The target is a DUF1508 domain-containing protein from Methylobacterium.

Target sequence: MHFQIRQDGDRWSWVLLGEADETIAESDQTFPSAAQASAAALAFAHLVARAGKSLTVTPSGTLPGTLL

Starting antibody Fv, numbered sequentially along each chain: VH: EVQLVESGGGLVQPGGSLRLSCVASGLISPFSLDSWVRQAPGKGLEWVSAIFTEIRLTYYSDSVKGRFTISRDSSMNTLYLQMDSLRVEDTAVYFCARAEFDIDSKVVERYKGFEYWGQGTLVTVSS VL: QSVVTQPPSVSAAPGQKVTISCSGGSFNLGGYSVSWYQQLPGTAPKLLIYDSSKRASGIPDRFSGSKSGTSATLDITGLQTGDEADYYCGTEGTSDEVAVFGGGTKLTVL

Computed backbone of the complex, before any changes:
Amino acid sequence: MHFQIRQDGDRWSWVLLGEADETIAESDQTFPSAAQASAAALAFAHLVARAGKSLTVTPSGTLPGTLL
Amino acid sequence: EVQLVESGGGLVQPGGSLRLSCVASGLISPFSLDSWVRQAPGKGLEWVSAIFTEIRLTYYSDSVKGRFTISRDSSMNTLYLQMDSLRVEDTAVYFCARAEFDIDSKVVERYKGFEYWGQGTLVTVSS
Amino acid sequence: QSVVTQPPSVSAAPGQKVTISCSGGSFNLGGYSVSWYQQLPGTAPKLLIYDSSKRASGIPDRFSGSKSGTSATLDITGLQTGDEADYYCGTEGTSDEVAVFGGGTKLTVL
């Protein structure tokens, strides 16, 4: 898996790609610079790591994820 | 407190190569923007290259694209700059600089400035 | 080269106030963070202000930053001879340059 930063006009976004380049996750907004898109991807990676350390088990099968 | 120490500067002929190192010590966040910033004699600061750590996204100024390669060894907390095809205009003091992120927010993370700087290492490219 | 510009020099007497500008011209600073750095002669830069108006750790409150429209400013009040230095603003570029600096402003304390 790896991040890719994409540009569309004057806006930027991030995508997380799997081993076969399939989309795993993507930003739900666009950013005014590559720097902000990259910082958002870094923040996403950190939040996922924190969620893994704080797993919540719900008896009804509700997923506790914040993955976007 | 984070401390950064550069090394690897020296005198080299045009077309030559050097590798700069920057060792970080102290309480190191794994989530940062690590950068090389240079300053030619009597001139201002010029951003050269950066890496967003952990996600390993790299960026280069147009002046060094294709000639310089930034990398990081997380196990040694060391940032590198491989400089190839050096030119006289690459002569400068090279600083490493580090911007750590506050990433507890759901909001877009913004450039927060380089809080930590090394002392710099001099690269002189001269015939 | 730089998307932001600064005056090359400013000066004032001890105890006075100076204002250093960082202008985007056609580059709109409204969506971007601005940072300010002090560089004393022969030393590495030191972060003063980040996120346009927040002081870095250990920076006295006589240093302050603000941003309005296409311009940012650094204010230094109660000017001291030890404030004599070069001052740089920094922000993001408009493409894949993830950091850019202004040309610097030399502050002289007379």
């Amino acid at each position: 898996m790896h991040f890719q930063i994409r540009q569309d006009g004057d806006r930027w976004s991030w995508v997380l790609l799997g081993e076969a380049d399939e989309t795993i996750a993507e930003s739900d907004q666009t950013f005014p610079s590559a720097a902000q898109a990259s910082a958002a991807a870094l923040a996403f990676a950190h939040l996922v790591a924190r969620a893994g350390k704080s797993l919540t088990v719900t008896p009804s099968g509700t997923l506790p994820g914040t993955l976007l | 407190e984070v401390q950064l120490v550069e090394s690897g500067g020296g005198l080299v002929q045009p077309g030559g190569s050097l590798r700069l190192s920057c060792v970080a010590s102290g309480l190191i966040s794994p989530f940062s923007l690590d950068s090389w910033v240079r300053q030619a004699p009597g001139k201002g600061l010029e951003w050269v290259s950066a890496i967003f750590t952990e996600i390993r996204l790299t960026y280069y100024s147009d002046s060094v694209k294709g000639r310089f390669t930034i990398s990081r060894d997380s196990s040694m907390n060391t940032l590198y700059l491989q400089m190839d095809s050096l030119r006289v205009e690459d002569t400068a003091v090279y600083f490493c600089a580090r911007a750590e992120f506050d990433i507890d927010s759901k909001v877009v993370e913004r450039y927060k400035g380089f809080e930590y700087w090394g002392q710099g290492t001099l690269v002189t490219v001269s015939s | 080269q730089s998307v932001v510009t600064q005056p090359p020099s400013v000066s004032a007497a001890p105890g006075q106030k100076v204002t250093i500008s960082c202008s985007g011209g056609s580059f709109n600073l409204g969506g971007y963070s601005v940072s300010w750095y002090q560089q004393l002669p022969g030393t590495a830069p030191k972060l003063l202000i980040y996120d346009s108006s927040k002081r870095a750790s250990g920076i006295p409150d006589r240093f302050s930053g603000s941003k309005s429209g296409t311009s940012a400013t650094l204010d230094i009040t109660g000017l001291q001879t030890g404030d004599e230095a070069d001052y740089y603003c920094g922000t993001e570029g408009t493409s894949d340059e993830v950091a850019v600096f202004g040309g610097g402003t030399k502050l002289t304390v007379l």

Every structure here, and every gain, loss or lack of change, was computed rather than measured.

## Variant 1

Heavy-chain F31D+E54R was combined with light-chain G31R+D96F. Heavy-chain Phe31 had packed on target Leu42 and His46, while Glu54 grazed Leu42. Light-chain Gly31 had made a backbone hydrogen bond to target Gln36, and Asp96 brushed Trp12 and Ala34.

The modelled interface improved greatly, and this variant became the reference. Heavy-chain Asp31 kept the packing and added a hydrogen bond to target His46, while Arg54 lay against Ala45 and His46. Light-chain Arg31 formed a salt bridge with target Asp10, despite nearby Arg11, and Phe96 packed on Trp12. Polar pairing and aromatic packing probably helped, though no single mutation could be credited.

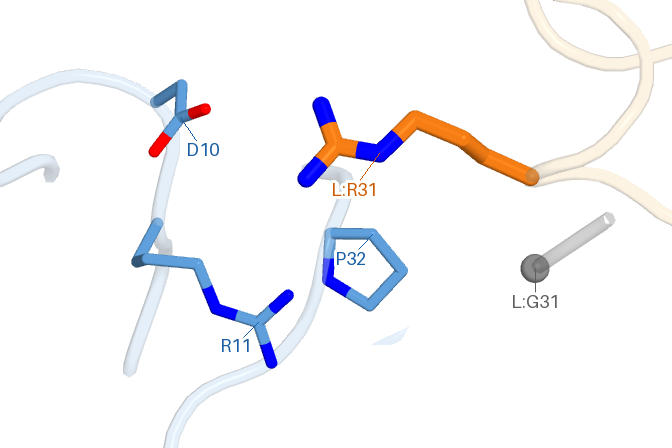
Light-chain G31R beside target Asp10, Arg11 and Pro32, with the old side chain gray, the new one orange and the target blue. Only one of the repeated predictions is pictured each time, with dashes for its possible hydrogen bonds; the text counts only contacts that most of the models share.

## Variant 2

Next came heavy-chain F52R+I103F with light-chain R31M+E92Q. Heavy-chain Phe52 had covered target Ala35, Ser38, Ala39 and Leu42, and Ile103 touched His46. Light-chain Arg31 had paired with target Asp10, while Glu92 hydrogen-bonded to Ser33 and Gln36.

By the model, binding became much less likely, and no reliable pose emerged. Placing a charge on a largely nonpolar helix face while removing a salt bridge was a plausible cause.

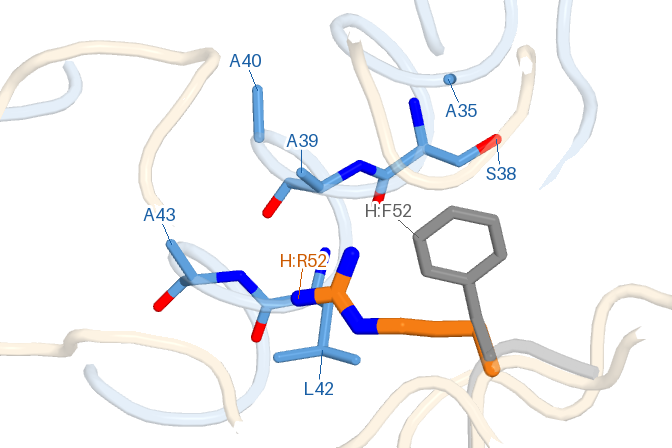
Heavy-chain F52R, superposed on the reference pose, near target Ala35, Ser38, Ala39 and Leu42.

## Variant 3

Heavy-chain S32T and light-chain S95Y enlarged two serines. The first had just reached target Leu42, and the second skimmed Trp12 and Ala34.

The modelled interface deteriorated sharply, leaving the binder's position uncertain. Such faint contacts did not explain the loss, although either site may have lacked room.

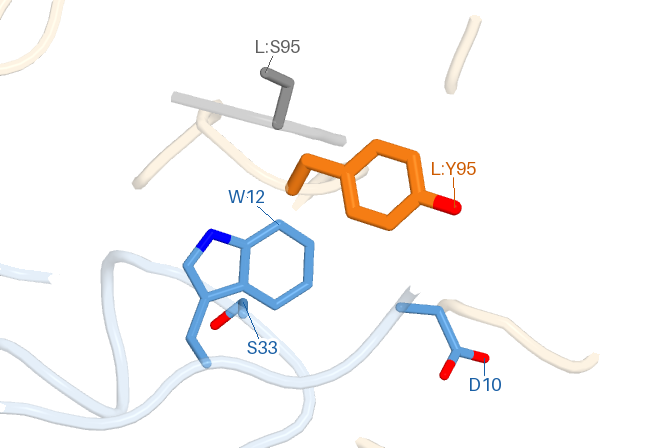
Light-chain S95Y near target Asp10, Trp12 and Ser33.

## Variant 4

The mutations were heavy-chain D31F+T58I+I103V+E109R. Asp31 had hydrogen-bonded to target His46, and Ile103 packed on that same residue. Glu109 had grazed target Ala39, and Thr58 had no stable contact.

This variant was far less likely to bind, by the model, and could not be placed reliably. Removing a hydrogen-bond acceptor and shortening the isoleucine may have loosened the hold on target His46.

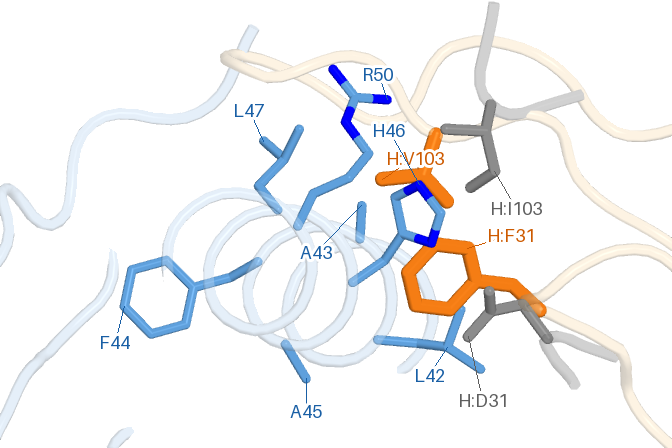
Heavy-chain D31F+I103V, superposed on the reference pose, around target Leu42, Ala43 and His46.

## Variant 5

Heavy-chain F101Y accompanied light-chain Y32W+E92K+F96L. Heavy-chain Phe101 had rested on target Ala39 and Leu42. Light-chain Tyr32 had packed on target Pro32 and Ser33, Glu92 bonded to Ser33 and Gln36, and Phe96 lay on Trp12.

A large deterioration followed in the modelled interface, with no dependable pose. Lysine cannot accept hydrogen bonds as glutamate does, which made E92K one suspect.

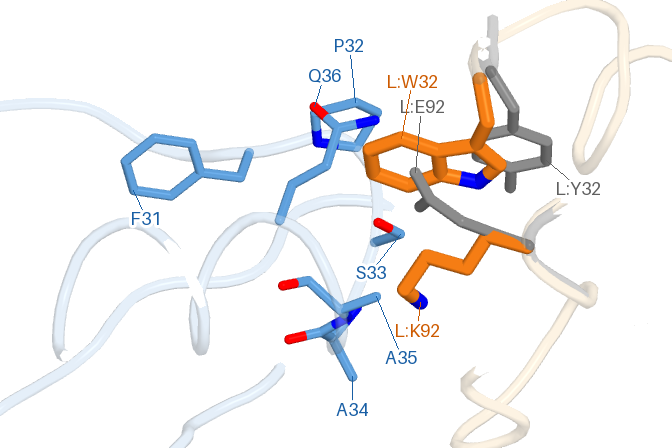
Light-chain Y32W+E92K, superposed on the reference pose, near target Pro32, Ser33 and Gln36.

## Variant 6

Heavy-chain L57Q+R110Y+K112F was joined by light-chain S95G. Heavy-chain Leu57 had packed on target Phe3, Ile5 and Ser38, whereas Arg110 and Lys112 had no lasting contact. Light-chain Ser95 had skimmed target Trp12 and Ala34.

The model rated binding more likely, making this the new reference. Heavy-chain Gln57 kept only target Ile5, neither new aromatic held a contact, and light-chain Gly95 remained marginal. Elsewhere, heavy-chain Arg54, Ile55 and Tyr59 gained packing on target Leu42, Ser38 and Ala34, respectively, while light-chain Tyr32 loosened from Pro32. The benefit may have been indirect, through loop shape or reduced positive charge.

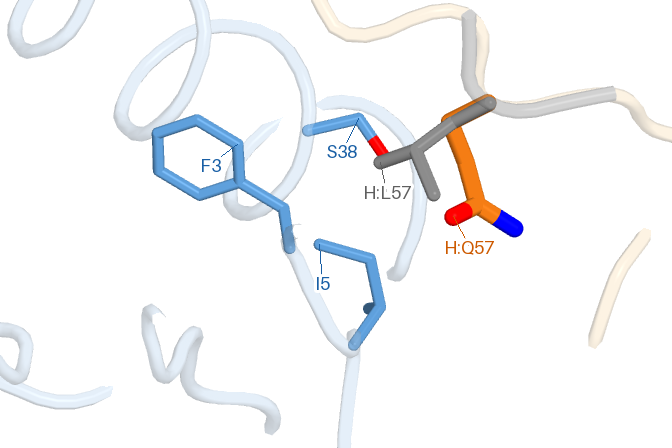
Heavy-chain L57Q beside target Phe3, Ile5 and Ser38.

## Variant 7

Light-chain Y32R+V98N changed a tyrosine that lightly touched target Pro32, Ser33 and Gln36, and a valine packed on Ala35.

The modelled interface deteriorated badly, and no pose could be trusted. Asparagine may have been a poor partner for the methyl group of target Ala35, though the arginine could also have been responsible.

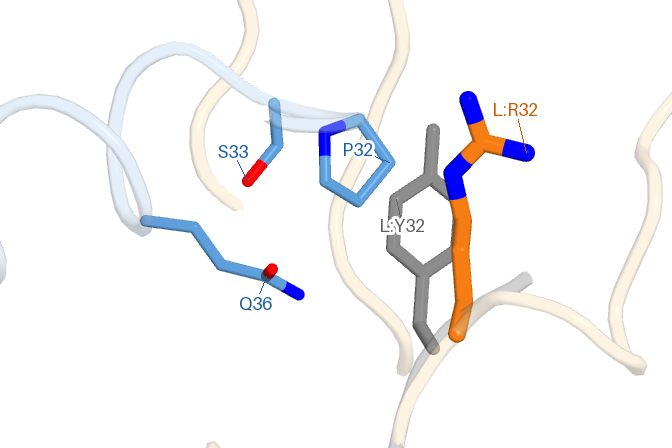
Light-chain Y32R near target Pro32, Ser33 and Gln36.

## Variant 8

This variant carried heavy-chain F52L+I55V+V108I and light-chain G95R. Heavy-chain Phe52 had spanned target Ala35, Ser38, Ala39 and Leu42; Ile55 met Phe3, Ser38, Ala41 and Leu42; and Val108 touched Phe31. Light-chain Gly95 had brushed target Trp12 and Ala34.

Binding was far less likely by the model, which found no convincing placement. Shrinking two central hydrophobic residues may have left gaps that the target's short alanines could not fill.

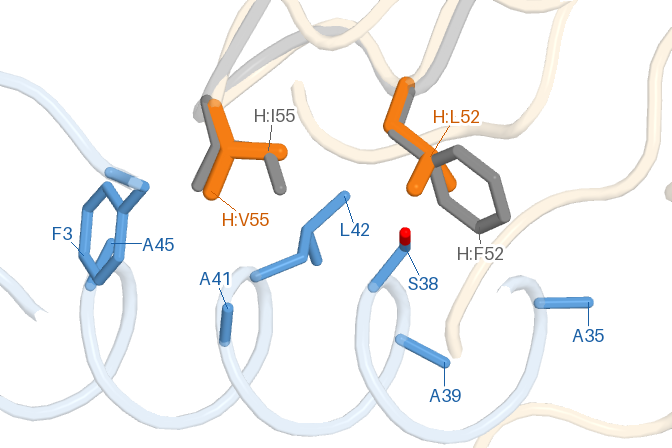
Heavy-chain F52L+I55V, superposed on the reference pose, against target Phe3, Ser38, Ala39 and Leu42.

## Variant 9

Heavy-chain Y59R came with light-chain R31K+Y32R+G95T. Heavy-chain Tyr59 had packed on target Ala34 and hydrogen-bonded to Ser38. Light-chain Arg31 had bonded to the backbone of target Asp10, while Tyr32 and Gly95 made only glancing contacts.

The modelled interface deteriorated severely, and the pose was unresolved. Tyrosine offers a flat ring tipped with a hydroxyl, a combination that flexible arginine probably could not reproduce at heavy-chain position 59.

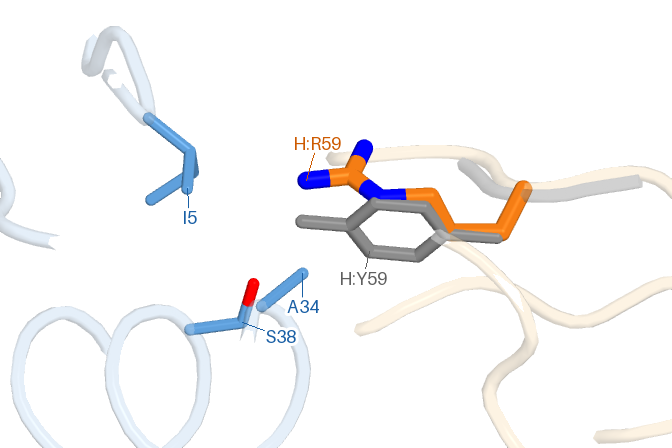
Heavy-chain Y59R, superposed on the reference pose, near target Ile5, Ala34 and Ser38.

## Variant 10

Heavy-chain D31F+R54E and light-chain G95N+F96D largely restored starting residues. Heavy-chain Asp31 and Arg54 had both hydrogen-bonded to target His46. Light-chain Phe96 had packed on target Trp12, which Gly95 grazed.

The model judged binding much less likely and gave no reliable pose. This was consistent with the His46 bonds and Trp12 packing being useful, without separating their contributions.

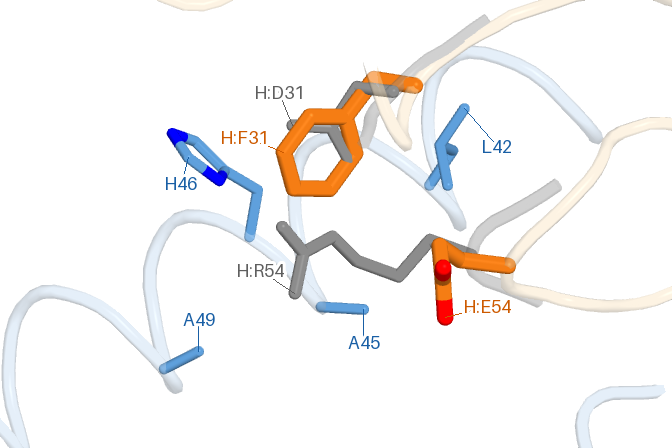
Heavy-chain D31F+R54E near target Leu42, Ala45 and His46.

## Variant 11

Heavy-chain Q57F+V107L enlarged residues that had packed on target Ile5 and Ala43, respectively.

The modelled interface deteriorated markedly, with no settled placement. Leucine and glutamine had both been accommodated at heavy-chain position 57, so a rigid ring, or the added bulk at 107, may have caused crowding.

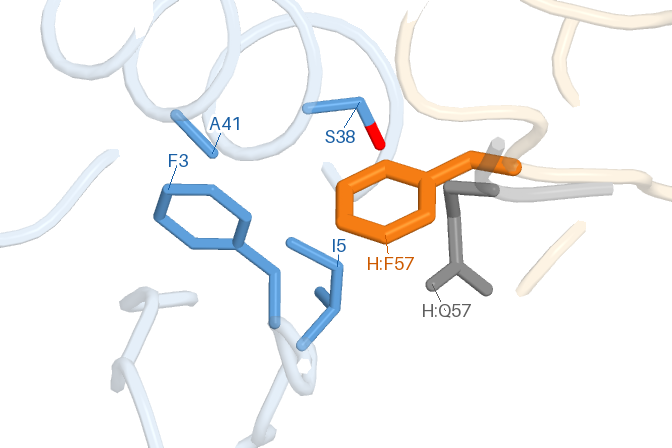
Heavy-chain Q57F beside target Phe3, Ile5, Ser38 and Ala41.

## Variant 12

Heavy-chain Y59D was paired with light-chain Y32F+G95R+F96L. Heavy-chain Tyr59 had engaged target Ala34 and Ser38. Light-chain Tyr32 had skimmed the target around Pro32, Gly95 grazed Trp12, and Phe96 packed on it.

By the model, this variant was much less likely to bind. Light-chain Phe32 packed on target Pro32 and Ser33, Leu96 retained Trp12, and Arg95 stayed peripheral. However, heavy-chain Asp59 held no contact, light-chain Glu92 and Val98 lost packing on target Ala35, and Glu92 also lost it on Gln36. The start of the helix seemed to have lost support.

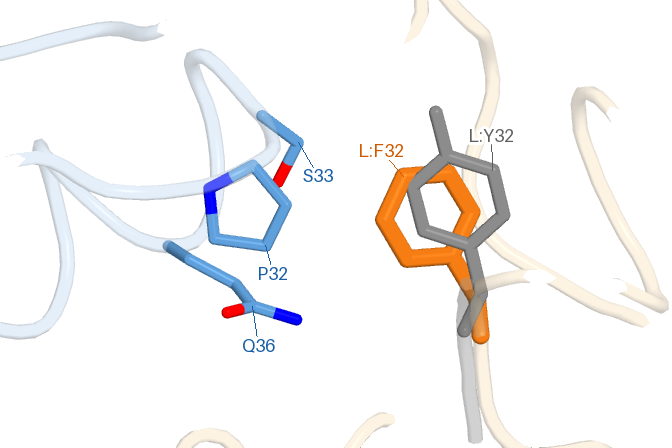
Light-chain Y32F near target Pro32, Ser33 and Gln36.

## Variant 13

Here heavy-chain F52W+Y59G+I103V joined light-chain F96W. Heavy-chain Phe52 and Tyr59 had covered the target helix from Ala34 to Leu42, and Ile103 met Ala43, His46 and Leu47. Light-chain Phe96 had rested on target Trp12.

The modelled interface deteriorated greatly. Heavy-chain Trp52 missed target Leu42, Gly59 made no stable contact, and Val103 kept only His46. Heavy-chain Arg54 lost its His46 bond, and Phe101 left Ala39. Light-chain Trp96 additionally reached target Ile5 and Ala34, but Val98 left Ala35. Broader contact at the edge apparently could not offset losses along the helix.

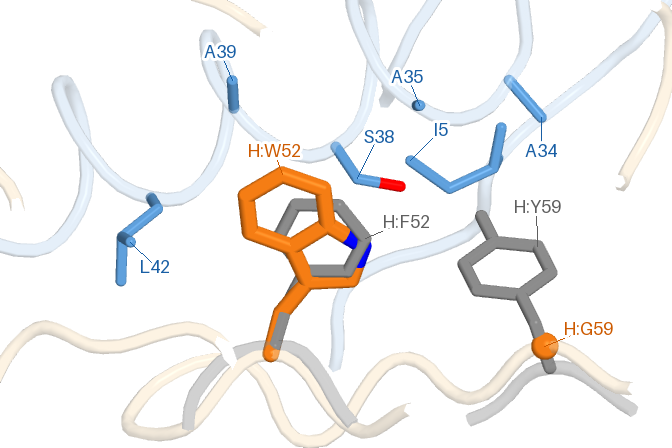
Heavy-chain F52W+Y59G against target Ala34, Ala35, Ser38 and Leu42.

## Variant 14

Heavy-chain D31F was combined with light-chain L29I. The aspartate had packed on target Leu42 and His46 and hydrogen-bonded to the latter; the leucine had no persistent contact.

The model made binding far less likely, with no trustworthy pose. The missing hydrogen bond was the simplest explanation, although L29I could have reshaped its own loop.

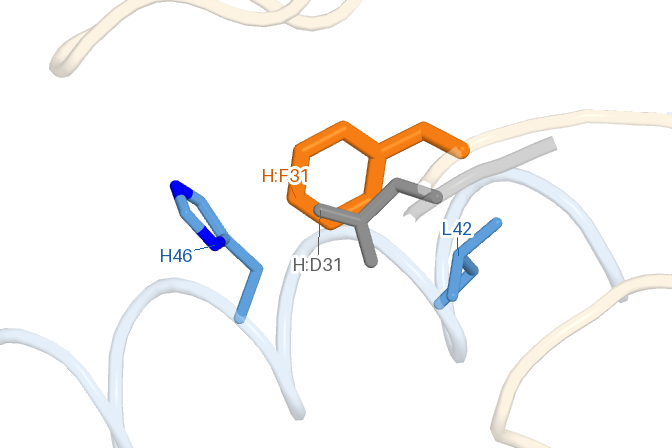
Heavy-chain D31F beside target Leu42 and His46.

## Variant 15

Heavy-chain D31T+F52W+I55T+F101L altered residues that had all packed on target Leu42. Asp31 had also bonded to target His46, Ile55 reached Phe3, and both phenylalanines touched Ala39.

The modelled interface deteriorated steeply, and the placement was uncertain. Changing both shape and polarity around target Leu42 probably disrupted a close hydrophobic fit.

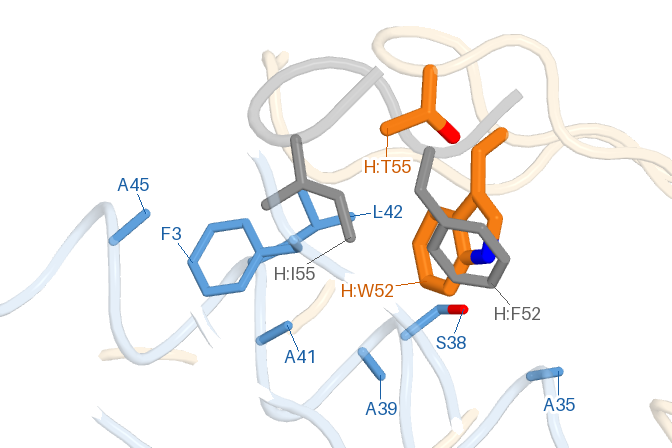
Heavy-chain F52W+I55T near target Phe3, Ala39, Ala41 and Leu42.

## Variant 16

The mutations were heavy-chain Y59Q+D104A+V107I+V108Y. Tyr59 had engaged target Ala34 and Ser38, and Asp104 formed a salt bridge with Arg50. Val107 and Val108 had packed on target Ala43 and Phe31, respectively.

Binding became much less likely, by the model. Heavy-chain Tyr108 found target Ala43 and Leu47, and light-chain Phe96 gained Ala34, but heavy-chain Gln59, Ala104 and Ile107 held no contacts. Heavy-chain Phe52 also left target Leu42. Losing the salt bridge and the tyrosine's contacts likely outweighed the new packing.

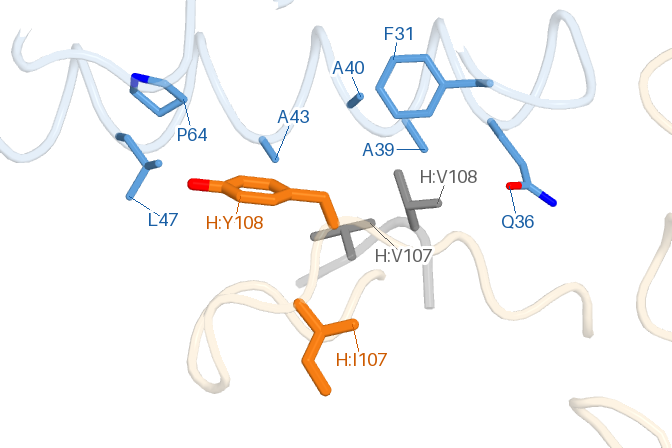
Heavy-chain V107I+V108Y near target Phe31, Ala43 and Leu47.

## Variant 17

Heavy-chain K106G and light-chain A99F changed residues that had no steady contact with the target.

The modelled interface improved, and this variant replaced the reference. Neither new residue engaged the target, but heavy-chain Tyr110 gained packing on target Ala40, and Phe112 on Ala35 and Gln36. Glycine's flexibility or phenylalanine's bulk may have repositioned the heavy-chain CDR3 loop, letting the aromatics from variant 6 settle on the helix.

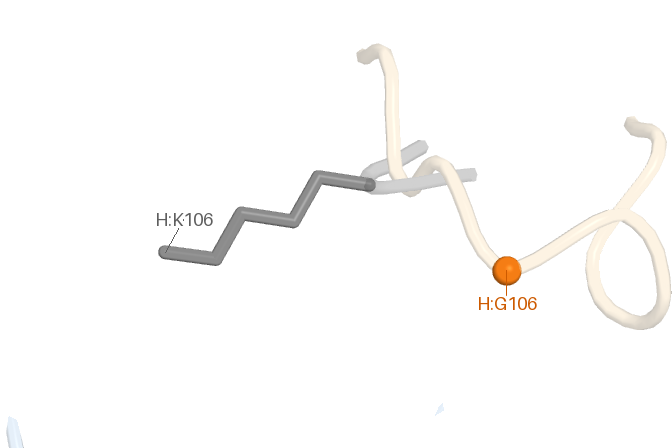
Heavy-chain K106G, with the earlier binder superposed on the variant's pose and no target residue close enough to draw.

## The resulting design

Variant 17 was the best overall, carrying the mutations of variants 1, 6 and 17. By the model, it was far more likely to bind than the starting Fv, and its interface was predicted with confidence.

Final sequence: VH: EVQLVESGGGLVQPGGSLRLSCVASGLISPDSLDSWVRQAPGKGLEWVSAIFTRIRQTYYSDSVKGRFTISRDSSMNTLYLQMDSLRVEDTAVYFCARAEFDIDSGVVEYYFGFEYWGQGTLVTVSS VL: QSVVTQPPSVSAAPGQKVTISCSGGSFNLGRYSVSWYQQLPGTAPKLLIYDSSKRASGIPDRFSGSKSGTSATLDITGLQTGDEADYYCGTEGTGFEVFVFGGGTKLTVL

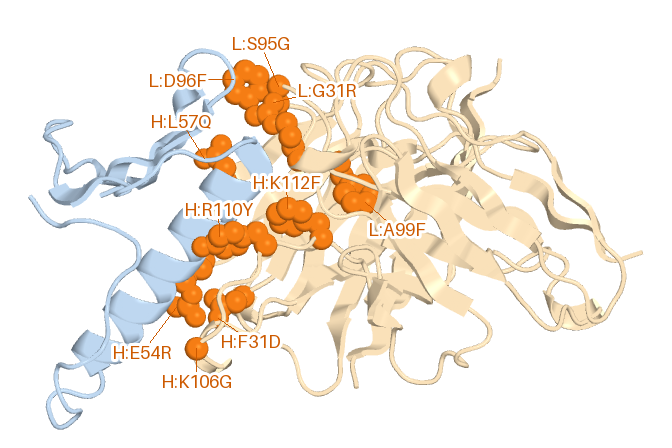
The final complex, with the target pale blue, the binder pale orange and side chains that differ from the start as orange spheres.

## What the target wants

The predictions favored close hydrophobic coverage of the target's alanine-rich helix. Heavy-chain Phe52, Ile55, Phe101 and Ile103 surrounded target Leu42, while Tyr110, Phe112 and light-chain Val98 covered the exposed alanines. Heavy-chain Tyr59 supplied a ring for target Ala34 and a hydroxyl for Ser38.

Around that core, the predictions favored matched polar groups: heavy-chain Asp31 and Arg54 at target His46, heavy-chain Asp104 at Arg50, light-chain Glu92 at Ser33 and Gln36, and light-chain Arg31 at Asp10. Light-chain Phe96 gave target Trp12 an aromatic partner.

The predictions disfavored variants that resized or charged the hydrophobic core, replaced heavy-chain Asp31 or Tyr59, or put anything larger than serine at light-chain position 95. Because mutations always came in groups, these preferences remained inferences about individual positions.